A tryptophan on one of the target's helices is the landmark of the site we are looking at, a broad aromatic surface for a binder to lean against. The target is an HTH marR-type domain-containing protein from the Terrabacteria group, possibly just one domain of it, and our design is a minibinder of 91 residues. However reasonable they may look, the structures and binding effects here are all computed, and none has been measured.

Here is the target: MAELSKANTRRPGHLRLEGEVVGLSFRMQARLEAQFTELAAQCGLSAVQAKVLLQLPAGGATTMQALAGQLQYDASNLTGVVDRLESMGAVRRQPHPEDRRVKRVELTDDGRRMREAFWEKLTNRSGPLGRLNSRELISLRALLATAMRDPAG

And here is the starting binder: SKFTKKELEDVTLRIKILSQMKEEIQETLKKKKPSEFNFYELSAVKGFKDLFEELGELFGEERIMTLESEDLKEQYRGLKKFYKELKKLFS

The predicted pose of the binder on its target:
């Protein structure tokens, strides 16, 4: 599956451009992370708290173990985050119907509103992608989707 | 009613991005029920619906169906079908 790379070898301009785009991608990711953290703080949230709100399912509850796995966190790191969100009224814990020792986490209506408000700030043209017009964003999405596609075979 | 060069490029790009979004959402639907979607996934569904509606507002379905490319017209029909499906699933 690397055969297209080999067939397209020895184009120095292409290779320099790929390196330039790699560098820009790392810098863009860092700026997006900084923006995410700043906007979460404006909503009274840590970055991790905001990530939890975005990850929780639209309806129903999920287990702490599943949530930790989805976020790639240790479950011990997640307990305090969920405690804080619960104290803010954003989530609630419920016993698992089949095992009361297992706790499940579910968004409250207030949590859904907090999540929506945060997302609106994140996508309200205030960050680095806000400099792009609609056509440019559409083009960028298409290129990113192409680049992120799993290789065939 | 004929597409200018710029309009043809625009409608082609928009159909391409909607087709990519459709494929991504369909992959998620193979793994999860709508109630299990996280916010990123729900945002993608809303984004598809909004962009499909915008496509119709900008060009008009009847005008889109005058495109010379049979492939683009077939892709558009698939997008319209999927749009209706998403409205039912996420209503």
């Amino acid at each position: 599956m690397a055969e297209l790379s080999k067939a397209n070898t020895r184009r120095p301009g292409h290779l320099r451009l790929e390196g330039e785009v790699v560098g820009l991608s790392f810098r863009m990711q860092a700026r997006l992370e900084a923006q995410f953290t700043e906007l979460a703080a404006q909503c009274g949230l840590s970055a991790v708290q905001a990530k939890v709100l975005l990850q929780l399912p639209a309806g129903g509850a999920t287990t702490m173990q599943a949530l930790a796995g989805q976020l790639q966190y240790d479950a011990s790191n997640l307990t305090g985050v969920v405690d804080r969100l619960e104290s803010m009224g954003a989530v609630r814990r419920q016993p698992h119907p089949e095992d009361r020792r297992v706790k499940r986490v579910e968004l409250t209506d207030d949590g859904r509103r907090m999540r929506e408000a945060f997302w609106e700030k994140l996508t309200n043209r205030s960050g680095p992608l806000g400099r792009l017009n609609s056509r440019e964003l559409i083009s960028l999405r298409a290129l990113l989707a192409t680049a992120m596609r799993d290789p065939a075979g | 009613s004929k597409f200018t060069k710029k309009e043809l490029e625009d409608v082609t790009l928009r159909i391409k991005i909607l087709s990519q979004m459709k494929e991504e959402i369909q992959e998620t639907l193979k793994k999860k029920k709508p109630s299990e979607f996280n916010f990123y996934e729900l945002s993608a569904v809303k984004g598809f619906k909004d962009l499909f509606e915008e496509l119709g507002e900008l060009f008009g379905e009847e005008r889109i169906m005058t495109l010379e490319s049979e492939d683009l017209k077939e892709q558009y029909r698939g997008l319209k079908k999927f749009y209706k499906e998403l409205k039912k699933l996420f209503s």

That tryptophan is W119. The binder's second helix meets it and the target's L54, while the loop just before that helix makes backbone hydrogen bonds to the target's A58 and G59. The binder's first helix lies along another patch, from the target's I138 to R149. We compare each mutant with the best design so far.

## E24N

We begin on the binder's first helix with E24N, and the result is a predicted loss. E24 forms a salt bridge with the target's R141. Asparagine is shorter and neutral, and it only grazes that arginine. The binder's L13 also loses touch with the target's S139, but the missing charge pair is the likeliest cause. We keep the glutamate.

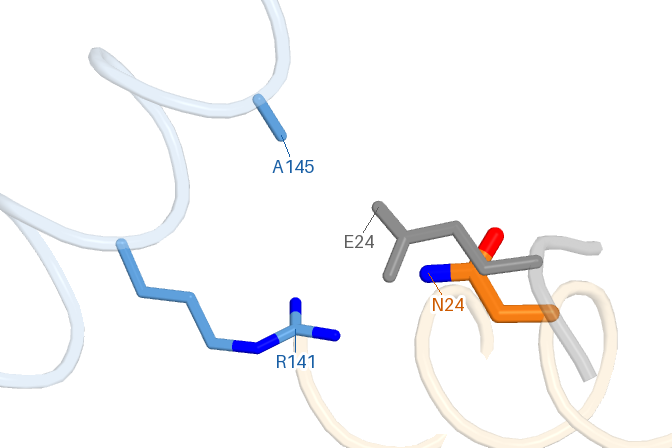
E24N near the target's R141 and A145, with the old side chain in gray, the new one in orange and target residues in blue. Throughout, dashed lines are the polar contacts of just the one model drawn; the description keeps to bonds found in a majority of the models.

## N38L

N38L, in the loop leading into the binder's second helix, brings a large predicted loss. N38 rests against the target's Q55. With leucine there, the binder cannot be placed reliably, so we have no new contacts to read. Perhaps the loop needs asparagine's polarity or backbone preferences, but that is a guess. N38 stays.

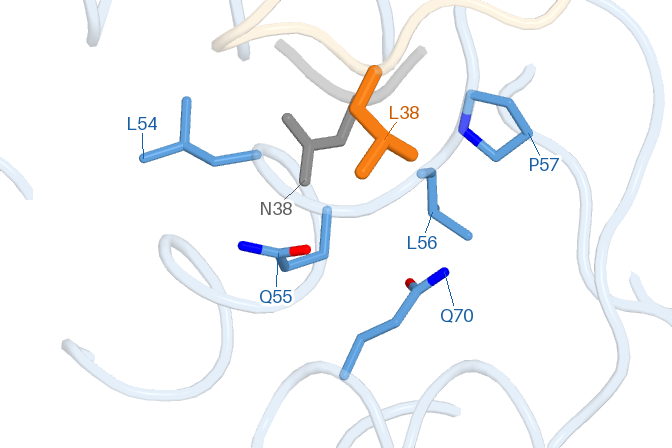
N38L with the target's L54, Q55, L56, P57 and Q70.

## F39M

One residue along, on the second helix, F39M gives a large predicted gain. The phenylalanine lies against the target's L54, R115, E116 and W119, and its backbone hydrogen-bonds to that of L54. Methionine keeps all of this except the contact with E116. Elsewhere, the binder's L13 parts from the target's S139, and its L42 from the target's A58.

So the interface sheds contacts, which hardly explains the improvement. A flexible, nonpolar chain may simply settle more comfortably here than phenylalanine does. This mutant becomes the best design so far.

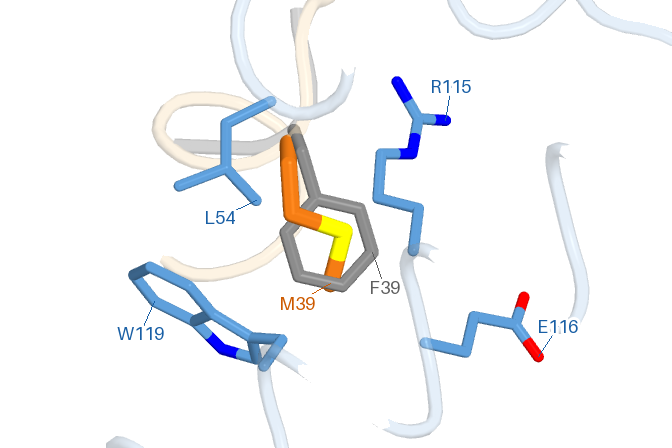
F39M among the target's L54, R115, E116 and W119.

## I17V

Back on the first helix, I17V earns a predicted gain. Valine is a methyl group smaller than isoleucine, yet it reaches the same target residues, I138 and A142. The differences appear around it, where the binder's L13, R14 and Q20 pick up contacts with the target's S139, I138 and A145, respectively. Trimming the side chain plausibly lets the helix sit more snugly while keeping its hydrophobic contact. We carry V17 forward alongside M39.

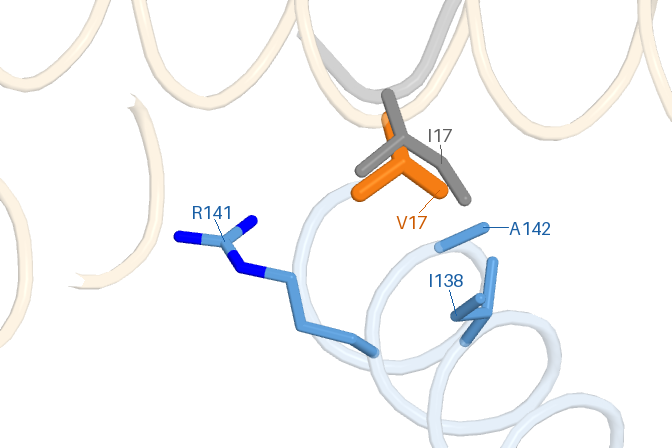
I17V beside the target's I138, R141 and A142.

## M39E

With M39E, we see a predicted loss. Glutamate retains methionine's contacts with the target's L54, R115 and W119, keeps the backbone hydrogen bond, and even adds a salt bridge to R115. Why is that not enough? Placing a carboxylate against leucine and tryptophan means stripping water from it, and that probably costs more than the charge pair returns. Methionine stays.

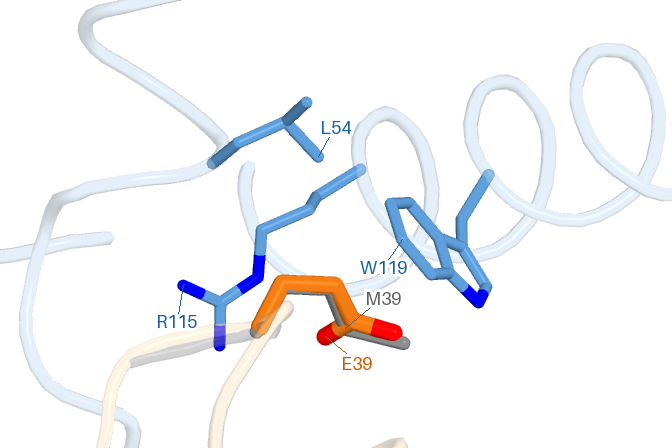
M39E with the target's L54, R115 and W119.

## M39G

M39G removes the side chain altogether, for a predicted loss. The backbone hydrogen bond to the target's L54 survives, but the packing against L54, R115 and W119 is gone. That suggests the side chain contributes in its own right, although glycine may also loosen the helix. We hold on to M39.

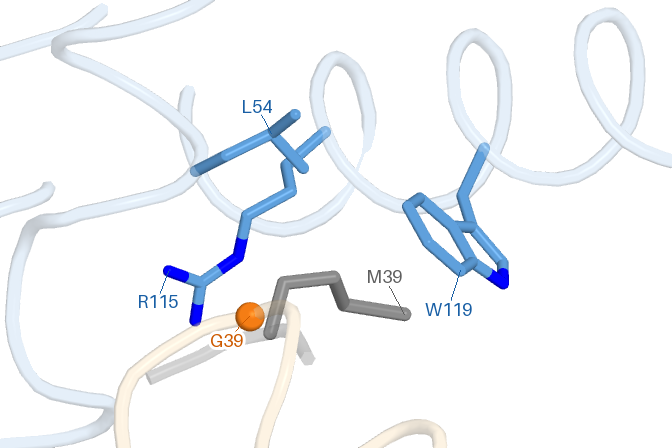
M39G with the target's L54, R115 and W119.

## L51D

Farther along the binder's second helix, L51D leads to a predicted loss. L51 touches the target's I138, the same residue that V17 meets from the first helix. Aspartate makes no lasting contact with the target. A short, charged side chain seems a poor partner for this hydrophobic spot, so the leucine remains.

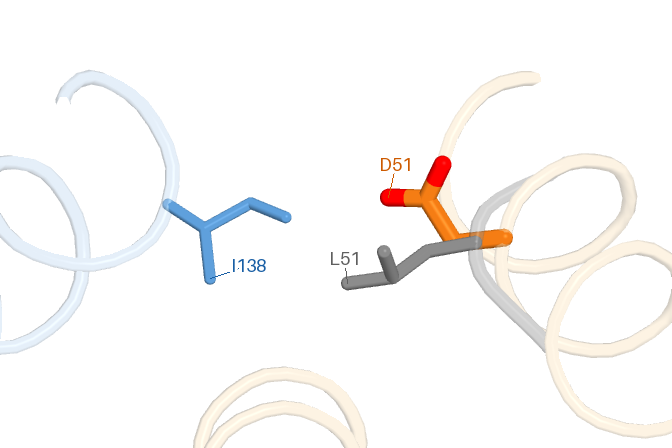
L51D and the target's I138.

## Y40F

Y40F leaves predicted binding essentially unchanged. The binder's Y40 lies against the target's L54 and W119, and phenylalanine does the same. The two differ only by a hydroxyl, so the ring appears to be doing the work. With nothing gained, we keep tyrosine.

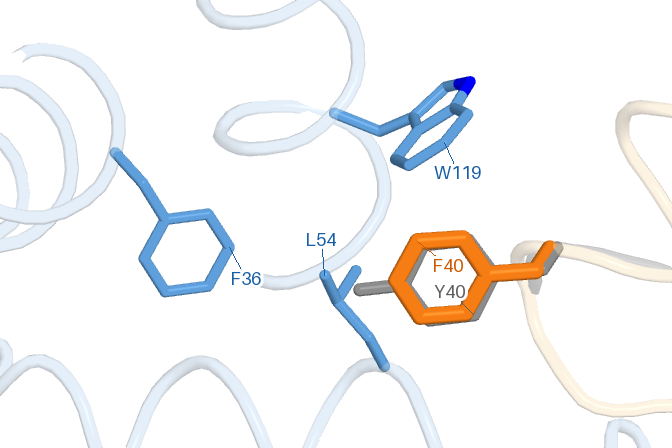
Y40F near the target's F36, L54 and W119.

## S35F

In the binder's loop, S35F comes out about level in predicted binding. S35 hydrogen-bonds to the target's A58 and G59 from backbone to backbone, and phenylalanine preserves those bonds while adding some packing against G59. Since the main chain makes the connection, it presumably tolerates quite different side chains. Serine stays in place.

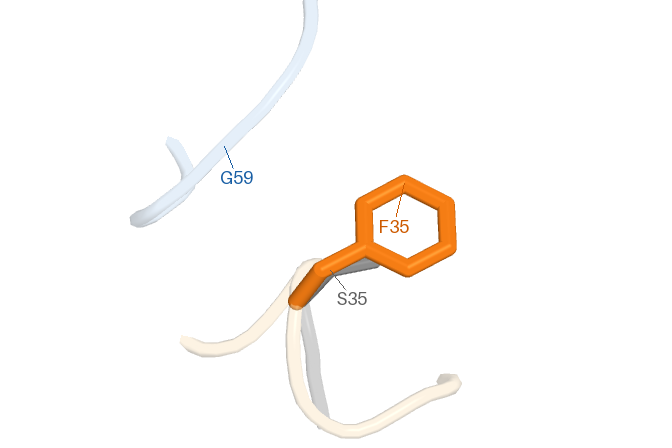
S35F next to the target's G59.

## M39Y

For M39Y, the prediction is neither a gain nor a loss. Tyrosine matches methionine's contacts with the target's L54, R115 and W119, along with the backbone hydrogen bond. Notice what this implies: an aromatic ring can fit here, so bulk alone cannot explain why phenylalanine did worse. The contacts leave that open, and the two rings were tried with different residues at binder position 17. We continue with methionine.

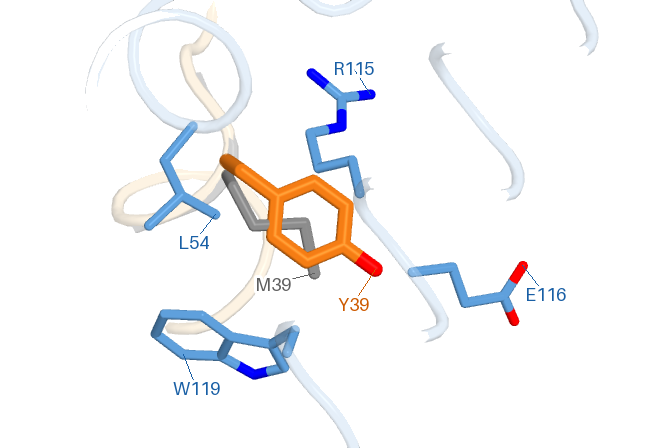
M39Y among the target's L54, R115, E116 and W119.

## E36D

Shortening an acid in the binder's loop, E36D, makes no appreciable predicted difference. Both side chains only brush the target's P57 and A58. Next door, the binder's S35 gains packing against the target's G59 and a backbone hydrogen bond to G60, without any evident benefit. This side chain looks peripheral, and we leave it as glutamate.

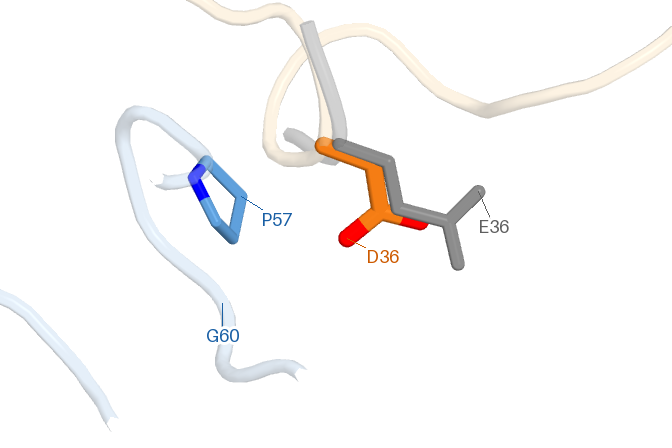
E36D near the target's P57 and G60.

## E24S

A predicted loss follows from E24S, on the first helix. The salt bridge to the target's R141 disappears, serine finds no consistent partner, and the binder's Q20 slips off the target's A145. Asparagine and serine have now both fallen short here, which points to a need for glutamate's charge, its reach, or both. E24 is retained.

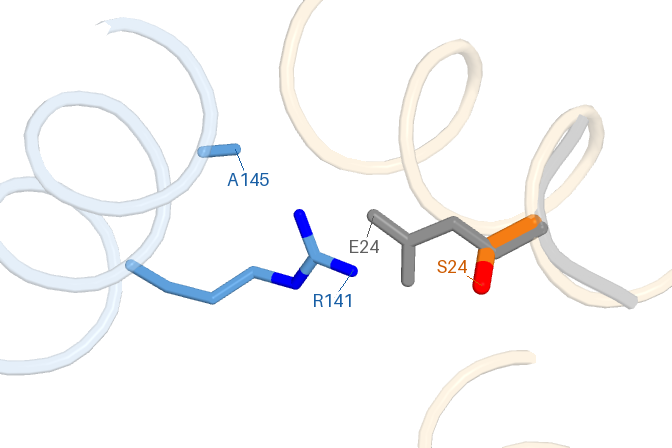
E24S with the target's R141 and A145.

## V17S

V17S registers as a predicted loss. Where valine nestles against the target's I138 and A142, serine merely skims I138 and R141. The binder's Q20 gains a hydrogen bond to R141 but gives up its contact with A145. Smaller, then, helps only up to a point, and the position seems to need some nonpolar bulk. We stay with valine.

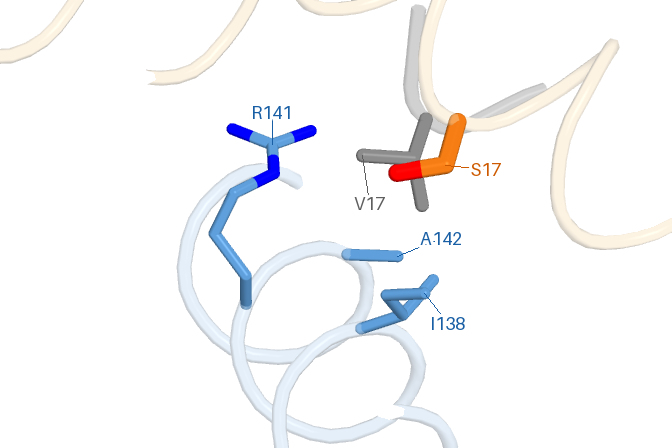
V17S beside the target's I138, R141 and A142.

## Q20H

A helical turn away, Q20H produces a predicted loss. Glutamine lies against the target's A145 and hydrogen-bonds to T146. Histidine loses that bond and has only glancing contact with R141 and A145. Its rigid ring probably cannot put a polar atom where the flexible amide does, so Q20 is kept.

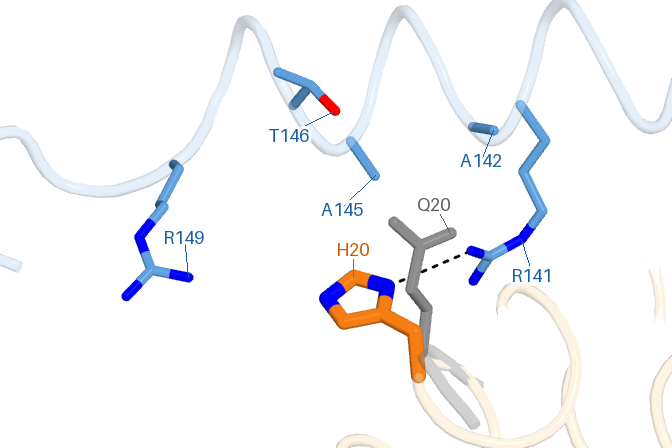
Q20H with the target's R141, A142, A145, T146 and R149.

## M21Q

Predicted binding holds steady with M21Q. On the binder's first helix, M21 leans on the target's R141, whereas glutamine, similar in length but polar, scarcely meets it. That packing apparently contributes little. The best design so far keeps its methionine.

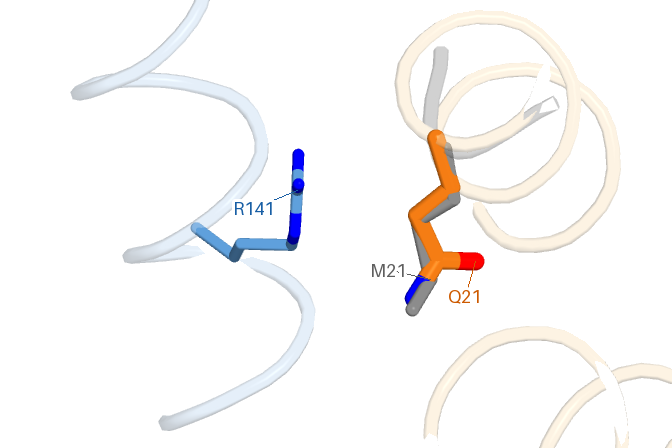
M21Q and the target's R141.

## What the target wants

The best design overall carries I17V+F39M, a large predicted gain over the start, and its interface is modelled with confidence.

Its sequence is: SKFTKKELEDVTLRIKVLSQMKEEIQETLKKKKPSEFNMYELSAVKGFKDLFEELGELFGEERIMTLESEDLKEQYRGLKKFYKELKKLFS

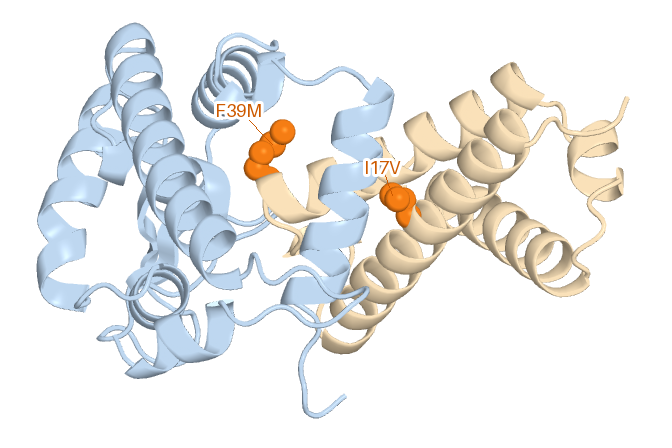
The final complex, with the target in pale blue, the binder in pale orange and the side chains changed by I17V+F39M as orange spheres.

Around the target's L54 and W119, the predictions favor methionine at binder position 39, with tyrosine about as good, and an aromatic ring at 40. They favor keeping N38 against the target's Q55. The loop before it holds on through its backbone, and tolerates the changes tried at 35 and 36.

Around the target's I138, they favor nonpolar side chains: a compact valine at binder position 17 and leucine at 51. Farther along, they favor Q20 for the target's A145 and T146, and E24 for its R141, while binder position 21 is more forgiving. The binder's D10 and E23 also pair with the target's R135 and R149, though neither was varied.

What the predictions disfavor is phenylalanine, glutamate or glycine at binder position 39, leucine at 38, histidine at 20, short polar or charged residues at 17 and 51, and short neutral ones at 24. An added contact, even a salt bridge, need not improve predicted binding unless the whole side chain suits its surroundings.